# An antibody Fv against a metal-dependent transcriptional regulator

A tyrosine, set in a loop next to a run of arginines, is the most distinctive residue at this site on a metal-dependent transcriptional regulator from Alicyclobacillus. The binder is an antibody Fv. All structures here are models, and each effect on binding comes from calculation rather than experiment.

Target sequence: MPFSPTQEDYLEAIWDLTMRHGYVRVKDVATTLEINSSAVSKMIEKLHKDGIVERRRYMGFRMTPDGYQRGQKLHERRTVIKAFLERMELDSSDTVHQTVEGVEHYVSDEVLNNMRHFLDFIQLHPQWWEQYRNWRKFDNVQNEDVQNDESFNP

Starting Fv: VH: QVQLQQSGAELARPGASVKLSCKASGYTFTSYNMNWVKQRTGQGLEWIGEIEISSGKLYYNEKFKGKATLTADKSSSTAYMQLSSLTSEDSAVYFCTRITYDEEDDTYSLDYWGQGTLVTVSA VL: QAVVTQESALTTSPGETVTLTCRSSTGAVTDLHNANWVQEKPDHLFTGLIGGTSNRVPGVPARFSGSLIGDKAALTITGAQTEDEAIYFCALLFDNPIVFGGGTKLTVL

The predicted pose of the binder on its target:
Amino acid sequence: MPFSPTQEDYLEAIWDLTMRHGYVRVKDVATTLEINSSAVSKMIEKLHKDGIVERRRYMGFRMTPDGYQRGQKLHERRTVIKAFLERMELDSSDTVHQTVEGVEHYVSDEVLNNMRHFLDFIQLHPQWWEQYRNWRKFDNVQNEDVQNDESFNP
Amino acid sequence: QVQLQQSGAELARPGASVKLSCKASGYTFTSYNMNWVKQRTGQGLEWIGEIEISSGKLYYNEKFKGKATLTADKSSSTAYMQLSSLTSEDSAVYFCTRITYDEEDDTYSLDYWGQGTLVTVSA
Amino acid sequence: QAVVTQESALTTSPGETVTLTCRSSTGAVTDLHNANWVQEKPDHLFTGLIGGTSNRVPGVPARFSGSLIGDKAALTITGAQTEDEAIYFCALLFDNPIVFGGGTKLTVL
Repeated sequence: MPFSPTQEDYLEAIWDLTMRHGYVRVKDVATTLEINSSAVSKMIEKLHKDGIVERRRYMGFRMTPDGYQRGQKLHERRTVIKAFLERMELDSSDTVHQTVEGVEHYVSDEVLNNMRHFLDFIQLHPQWWEQYRNWRKFDNVQNEDVQNDESFNP
Repeated sequence: QVQLQQSGAELARPGASVKLSCKASGYTFTSYNMNWVKQRTGQGLEWIGEIEISSGKLYYNEKFKGKATLTADKSSSTAYMQLSSLTSEDSAVYFCTRITYDEEDDTYSLDYWGQGTLVTVSA
Repeated sequence: QAVVTQESALTTSPGETVTLTCRSSTGAVTDLHNANWVQEKPDHLFTGLIGGTSNRVPGVPARFSGSLIGDKAALTITGAQTEDEAIYFCALLFDNPIVFGGGTKLTVL
């Protein structure tokens, strides 16, 4: 496996900080991930040896081109999973956030591609999507009708 | 208490070499980097280079590559700078200064300075 | 190579607040430059005051503070004292080299 879940969390944080500021400091990553600076420094050294970041002596660090591409892929994965879960119209954004964090490291390229294809389909077929949404709302309110439907065959 | 005690004044001829010393006390020598700085009389400061004491890794100002050589002796807690092929342009006071990294704040400080070593190059 | 510029001289009075500035030719000074302030008193007595823009070196009086003001690093002396008469150098810690400003002579009358 190329990266551990912990390493992926670092790459996503570093990528986001890079996109907003251009450079990244150990302090910024520590604040984002809510961990101490010494743990961040150790991981940055490892990522530097792996060619993911370029550590500067006094001016923080930057993602290498390879690091940037890998971070971008992780960000895209998170975005697709989040968009998919948001279509579920869950009770809170905290539930979406918790679920994304819990599953994102385990979503394969195959699963992700199918999630993306589904999102594309419903964007291109808004009437189909509205029909599904109405069915879902109806099912949640009157679950008995779904159980007794002639199309329901145990 | 932290102290950086530098060697005494040097008088040299053009073309000669001198080796300056900076003895550290009051802290763990190998935990910090040492920098060297040049000051001509009545002038500003010019950074020469830095040695990472723990690893021996070196960083030089391009202007001083080939002129200055930085070394350290961990057992005596002493940093050294050798100046080679001396010219009158090398007449100056030379300082060692410690640089400290604060991991919590992610900051660097040139916190302690030696008293300086006068080098005079004359024919 | 970067040029670091400071006021050549400033005059203040005891009890006044004075601010010294440090500009880089490469653009705005930010926390990435780890601005340092160093005091030189007679007979080459150098004392580190501030590192990392605003971190006071242990033992430095609280009247010395560092900050960023606009595109510059700044050293502020709040309630200047006669013993603060000195030359103040800023240093910007570029990856390579470290670059010192020309120094500001502070006179306290």

Antibody residues are marked HC (heavy chain) or LC (light chain) and numbered sequentially along each chain. Unmarked residues belong to the target.

The tyrosine, Tyr58, starts out against HC Ile99, HC Tyr108, LC Leu93 and LC Ile98. HC Glu50 hydrogen-bonds to it and forms a salt bridge with Arg57, while LC Asp95 pairs with Arg56. CDR-H3 reaches the helical residues Val26, Lys27 and Ser37. Each mutant is made from, and compared with, the best so far, called the working design.

## HC D106T and LC L32R

The mutant with HC D106T and LC L32R is predicted to bind better. In CDR-H3, HC Asp106 gives up backbone hydrogen bonds at Val26 and Lys27, and the threonine rests on Arg25 and Met59. In CDR-L1, LC Arg32 keeps the leucine's packing on Tyr23 and Arg25 and adds a hydrogen bond to the Tyr23 backbone, despite the nearby positive charge of Arg25. The pose also shifts, bringing HC Asn33 and HC Tyr101 onto Tyr58, so neither replacement can take sole credit. Both are carried forward.

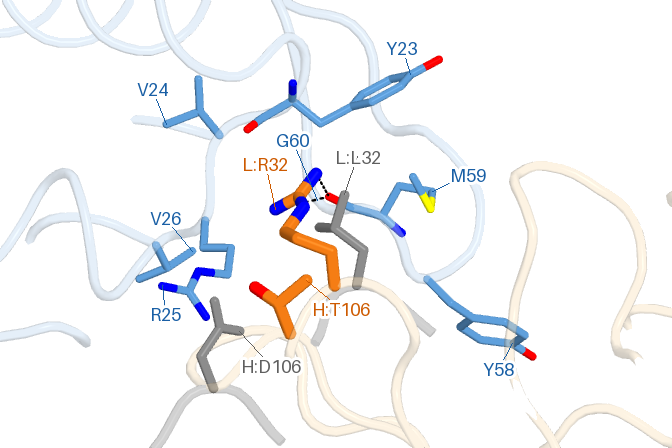
LC L32R and HC D106T near Tyr23, Arg25 and Met59, with old side chains gray, new ones orange and target residues blue. Only one of the repeated predictions is pictured each time, with dashes for its possible hydrogen bonds; the text goes by what most predictions agree on, which may be fewer bonds.

## HC T106D and LC D95E

Combining HC T106D with LC D95E is predicted to weaken binding greatly. Restoring the aspartate puts a charge where threonine meets Arg25 and Met59, while the CDR-L3 replacement lengthens an acid that now only grazes the target. No reliable pose emerges, so contacts cannot tell us which is responsible.

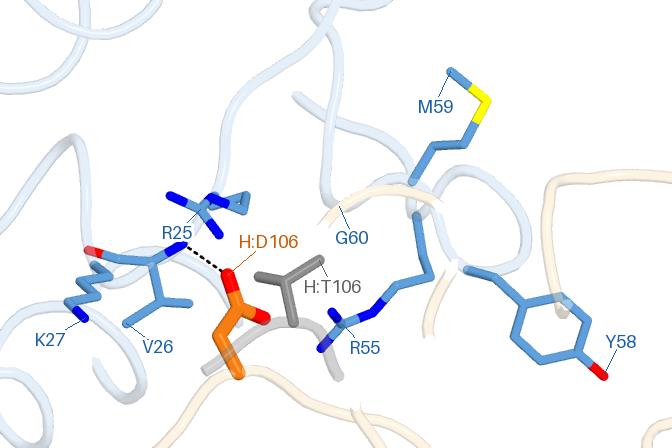
HC T106D with Arg25, Val26, Lys27 and Met59.

## HC I99F and HC D105S

HC I99F with HC D105S ranks far lower. HC Ile99 lies against Tyr58, whereas HC Asp105 only brushes Lys27. A phenyl ring might crowd the tyrosine, but the model cannot place this mutant with confidence, leaving that a guess.

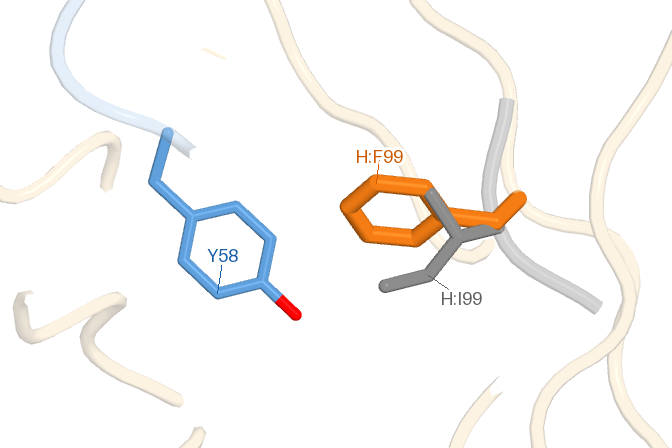
HC I99F beside Tyr58.

## HC T100S, HC T106D, HC Y108F and LC H33N

For HC T100S, HC T106D, HC Y108F and LC H33N together, the predicted effect is negative. HC Asp106 regains the Val26 backbone but leaves Met59. HC Phe108 stays on Tyr58 and adds Arg57, while HC Ser100 and LC Asn33 make little or no contact. Elsewhere, Tyr58 loses its hydrogen bond to HC Asn33 and its packing with HC Glu50 and HC Tyr101, which may outweigh the new light-chain contacts.

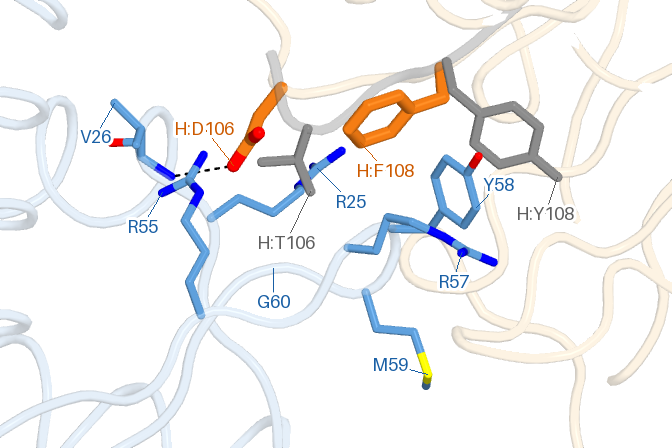
HC T106D and HC Y108F with Arg25, Val26, Arg57, Tyr58 and Met59.

## HC E50W, HC Y101S, HC E103W and HC T106Y

The set HC E50W, HC Y101S, HC E103W and HC T106Y is predicted to be strongly deleterious. Tryptophans replace the acids paired with Arg57 and Arg55, serine removes a ring from beside Tyr58, and tyrosine adds bulk at Arg25 and Met59. Lost charge pairing and crowding are both plausible, though there is no dependable pose to inspect.

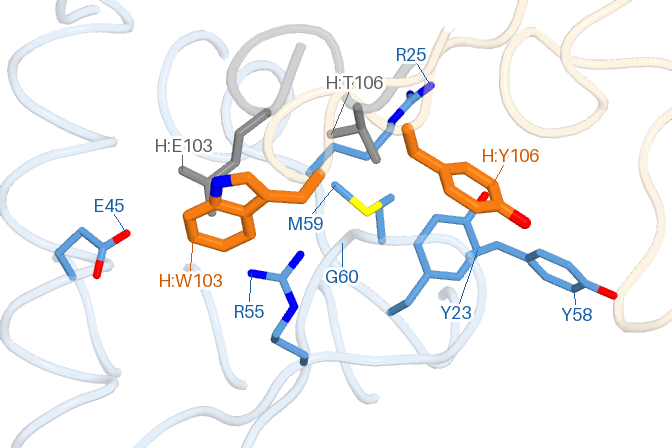
HC T106Y and HC E103W near Arg25, Arg55 and Met59.

## HC N33D and LC L93T

With HC N33D and LC L93T, the Fv is predicted to bind worse. In CDR-H1, HC Asp33 trades the hydrogen bond to Tyr58 for a salt bridge with Arg57. In CDR-L3, leucine covers Tyr58 and Met59, but the smaller, polar threonine hardly reaches the tyrosine. Extra charge pairing at Arg57 apparently fails to repay a looser hold on Tyr58.

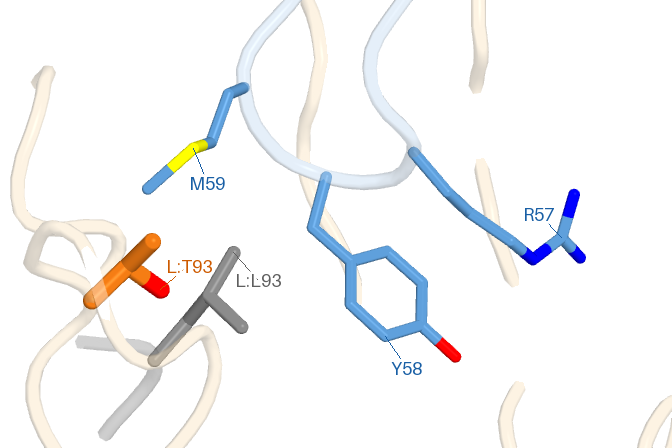
LC L93T with Arg57, Tyr58 and Met59.

## HC Y101H and HC E104T

The pair HC Y101H and HC E104T ranks lower. Histidine does not maintain the tyrosine's contact with Tyr58. HC Glu104 sits against Val26 and Ser37 and makes a main-chain hydrogen bond with Lys27, whereas threonine merely skims that surface. CDR-H3 thus loosens in two places, and either could matter.

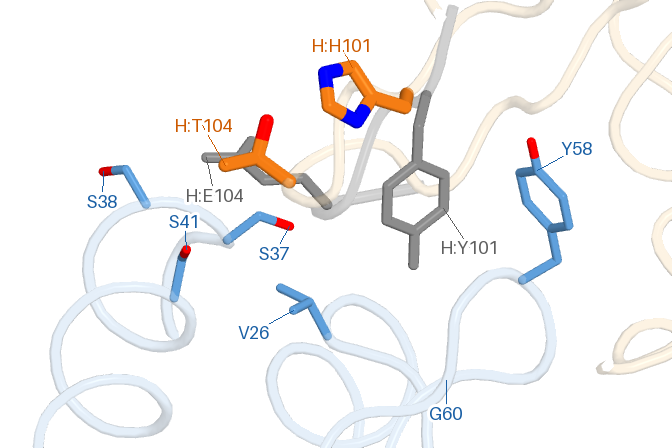
HC E104T and HC Y101H near Val26, Ser37 and Tyr58.

## HC E103D, HC Y108F, LC N96D and LC P97V

Introducing HC E103D, HC Y108F, LC N96D and LC P97V is predicted to strengthen binding. LC Asp96 retains the asparagine's backbone hydrogen bond to Arg57, and its new negative charge pairs with Arg56. HC Asp103 still bridges to Arg55, HC Phe108 still lies on Tyr58, and LC Val97 just brushes Arg57.

The unchanged HC Glu104 also settles further onto the helices, adding hydrogen bonds to the Val26 backbone and Ser37. That seating and the new salt bridge are likely contributors, though nothing isolates them. All four replacements enter the working design.

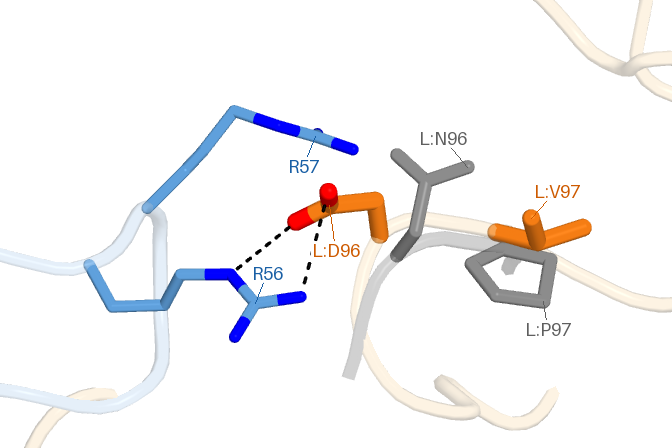
LC N96D and LC P97V beside Arg56 and Arg57.

## HC D103E and LC R32G

HC D103E plus LC R32G is predicted to bind much worse. Either acid reaches Arg55, so the visible change is in CDR-L1. Glycine forfeits the arginine's packing on Tyr23 and Arg25 and its hydrogen bonds to the Tyr23 and Met59 backbones. The LC Asp96 salt bridge to Arg56 goes too. This suggests that the long side chain is worth its proximity to a like charge.

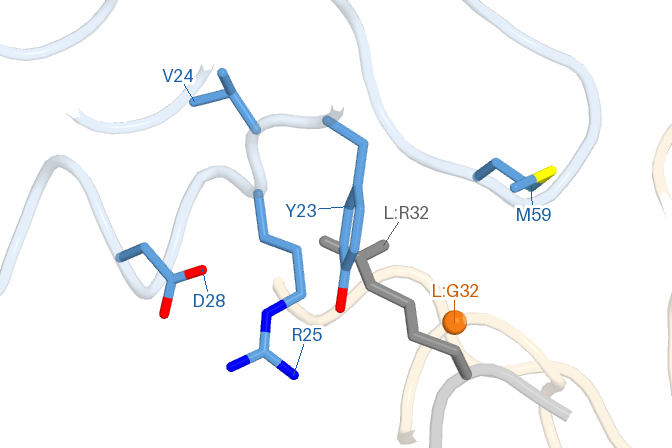
LC R32G with Tyr23, Arg25 and Met59.

## HC E50I, HC D103E, HC E104R and HC D105E

The mutant carrying HC E50I, HC D103E, HC E104R and HC D105E ranks much lower. In CDR-H2, isoleucine can lean on Tyr58 but cannot hydrogen-bond to it or pair with Arg57. HC Arg104 brings positive charge toward Lys27 and loses the glutamate's hydrogen bonds. HC Glu105 slips off Lys27, although HC Glu103 holds Arg55. Removing two acids from a basic site is the likeliest explanation.

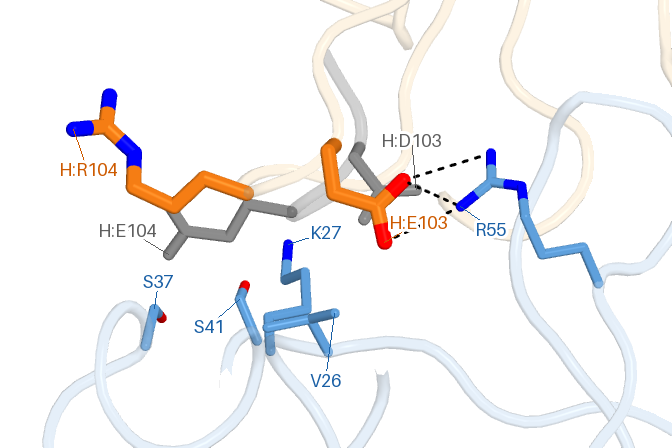
HC E104R and HC D103E near Val26, Lys27, Ser37 and Arg55.

## HC E104P and LC V97I

HC E104P with LC V97I is predicted to be deleterious. Proline keeps a main-chain bond with Lys27, but it has neither a backbone NH nor a carboxylate, and the hydrogen bonds to Val26 and Ser37 disappear. LC Ile97 is as peripheral as the valine, so the proline is the stronger suspect.

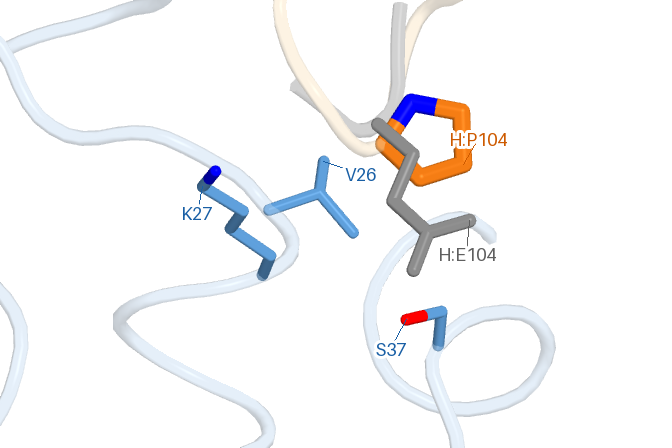
HC E104P with Val26, Lys27 and Ser37.

## HC Y59F and HC D105T

The predicted effect of HC Y59F and HC D105T is negative. In CDR-H2, phenylalanine lies against Arg57 just as tyrosine does. The neutral HC Thr105, however, scarcely meets Lys27, and neighbouring HC Glu104 loses its bond to the Val26 backbone. The aspartate may help hold this loop against the lysine.

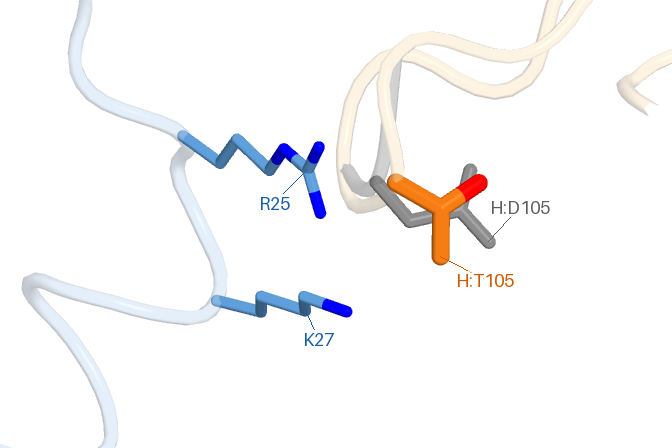
HC D105T near Arg25 and Lys27.

## HC Y101L and HC F108Y

Together, HC Y101L and HC F108Y are predicted to weaken binding sharply. Both positions still contact Tyr58, so local packing does not explain the result. The losses lie between them, where HC Asp103 releases Arg55 and HC Glu104 loses its main-chain bonds with Val26 and Lys27. These flanking residues may position the tip of CDR-H3.

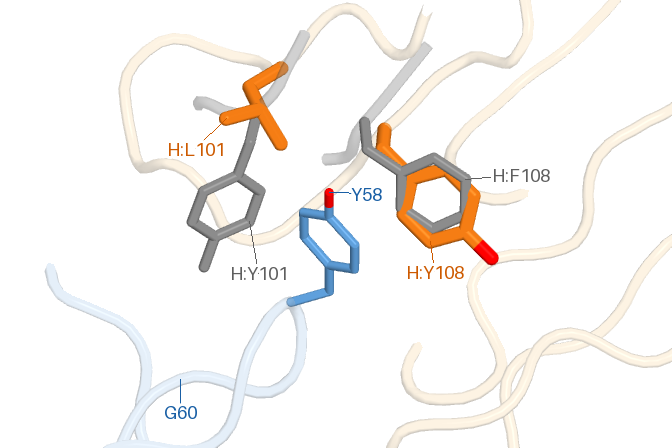
HC Y101L and HC F108Y with Tyr58 and Gly60.

## LC R32S and LC D96L

LC R32S combined with LC D96L ranks far lower. Serine makes no lasting contact where arginine spans Tyr23, Arg25 and Met59. Leucine preserves the backbone hydrogen bond to Arg57 but has no charge to offer Arg56. Both losses probably count.

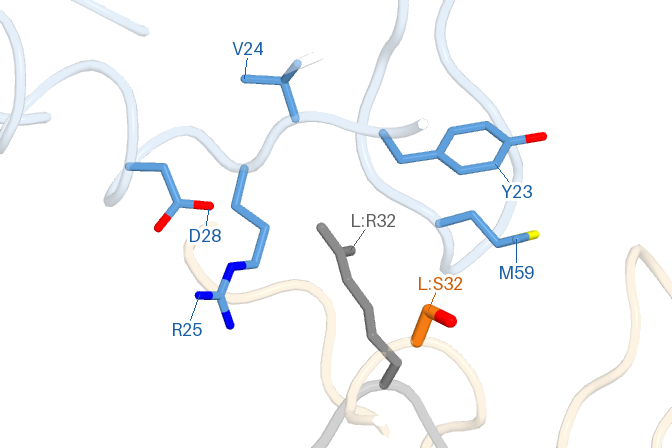
LC R32S near Tyr23, Arg25 and Met59.

## HC E50N, LC R32N, LC L93R and LC D96A

A mutant with HC E50N, LC R32N, LC L93R and LC D96A is predicted to bind far worse. It removes acids facing Arg57 and Arg56, shortens the side chain at Tyr23, and puts a cation near Tyr58 and Met59. That would seem a poor match for a basic surface, but the pose is too uncertain to show what happens.

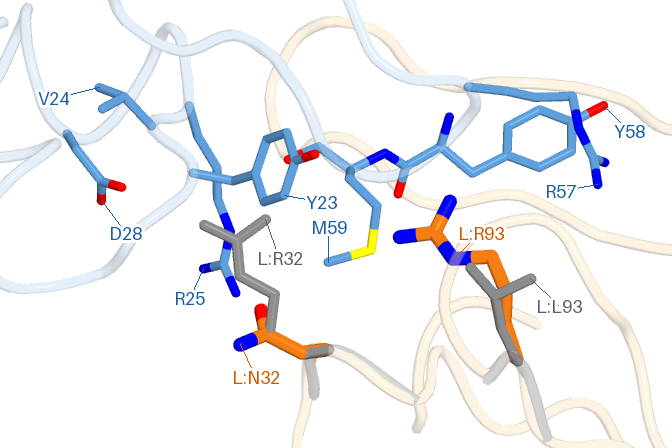
LC R32N and LC L93R, laid onto the working design's pose, with Tyr23, Arg25, Tyr58 and Met59.

## LC L93F and LC D95E

LC L93F and LC D95E are jointly predicted to be beneficial. In the working design, both positions fall just short of the target. The larger phenylalanine now packs against Tyr58 and Met59, and glutamate, one methylene longer than aspartate, forms a salt bridge with Arg56 and lies along Met59. Added reach seems to suit both, and both are kept. LC D95E also appeared in the poorly ranked mutant with HC T106D, so that result may reflect its partner or the earlier background.

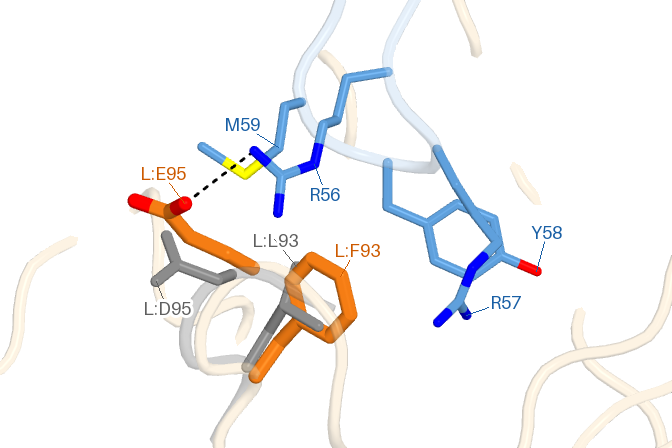
LC L93F and LC D95E with Arg56, Tyr58 and Met59.

## HC Y59T and LC D96G

For HC Y59T with LC D96G, the predicted effect is strongly negative. Threonine still contacts Arg57, and glycine keeps the backbone hydrogen bond there, but this position's salt bridge to Arg56 is gone. CDR-L1 also loses the LC Asp31 pairing with Arg25 and the LC Arg32 bond to Tyr23. Glycine's flexibility may unsettle the light-chain loops, though the loss of the HC Tyr59 ring could contribute.

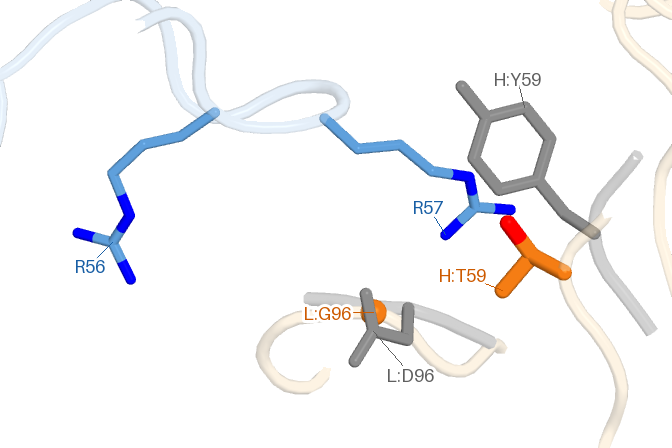
LC D96G and HC Y59T beside Arg56 and Arg57.

## What the target wants

The best design overall is the one completed by LC L93F and LC D95E. It also carries HC E103D, HC D106T, HC Y108F, LC L32R, LC N96D and LC P97V. It is predicted to bind far better than the starting Fv, with moderate confidence in the modelled interface.

Final Fv: VH: QVQLQQSGAELARPGASVKLSCKASGYTFTSYNMNWVKQRTGQGLEWIGEIEISSGKLYYNEKFKGKATLTADKSSSTAYMQLSSLTSEDSAVYFCTRITYDDEDTTFSLDYWGQGTLVTVSA VL: QAVVTQESALTTSPGETVTLTCRSSTGAVTDRHNANWVQEKPDHLFTGLIGGTSNRVPGVPARFSGSLIGDKAALTITGAQTEDEAIYFCALFFEDVIVFGGGTKLTVL

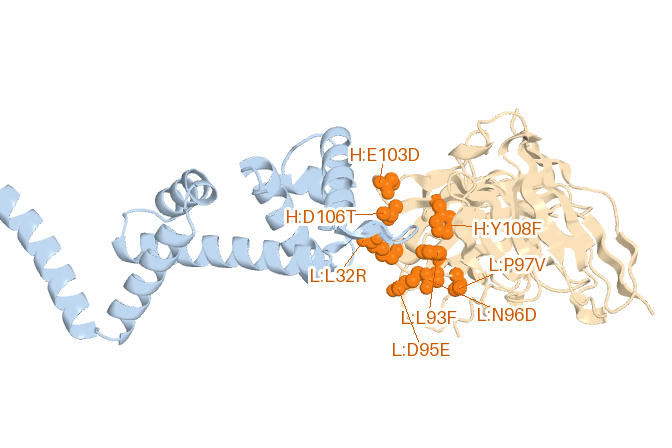
The final complex, with the target pale blue, the binder pale orange and side chains that differ from the start shown as orange spheres.

The predictions favor enclosing Tyr58 with hydrophobic and aromatic side chains, here HC Ile99, HC Tyr101, HC Phe108 and LC Phe93, with hydrogen bonds from HC Asn33 and HC Glu50. Around that core they favor acids facing the arginines: HC Glu50 at Arg57, HC Asp103 at Arg55, LC Glu95 and LC Asp96 at Arg56, and LC Asp31 at Arg25. HC Glu104 and HC Asp105 hold CDR-H3 against the helices near Lys27.

Acid is not preferred everywhere. The higher-ranking designs have a small, neutral threonine at HC 106, against Arg25 and Met59, and a long arginine at LC 32 that reaches the target backbone.

The models argue against removing the acids at HC 50, HC 104, HC 105 or LC 96, shortening LC Arg32, or disturbing the residues that flank the CDR-H3 tip. Because every mutant combines replacements, each single-position preference remains an inference.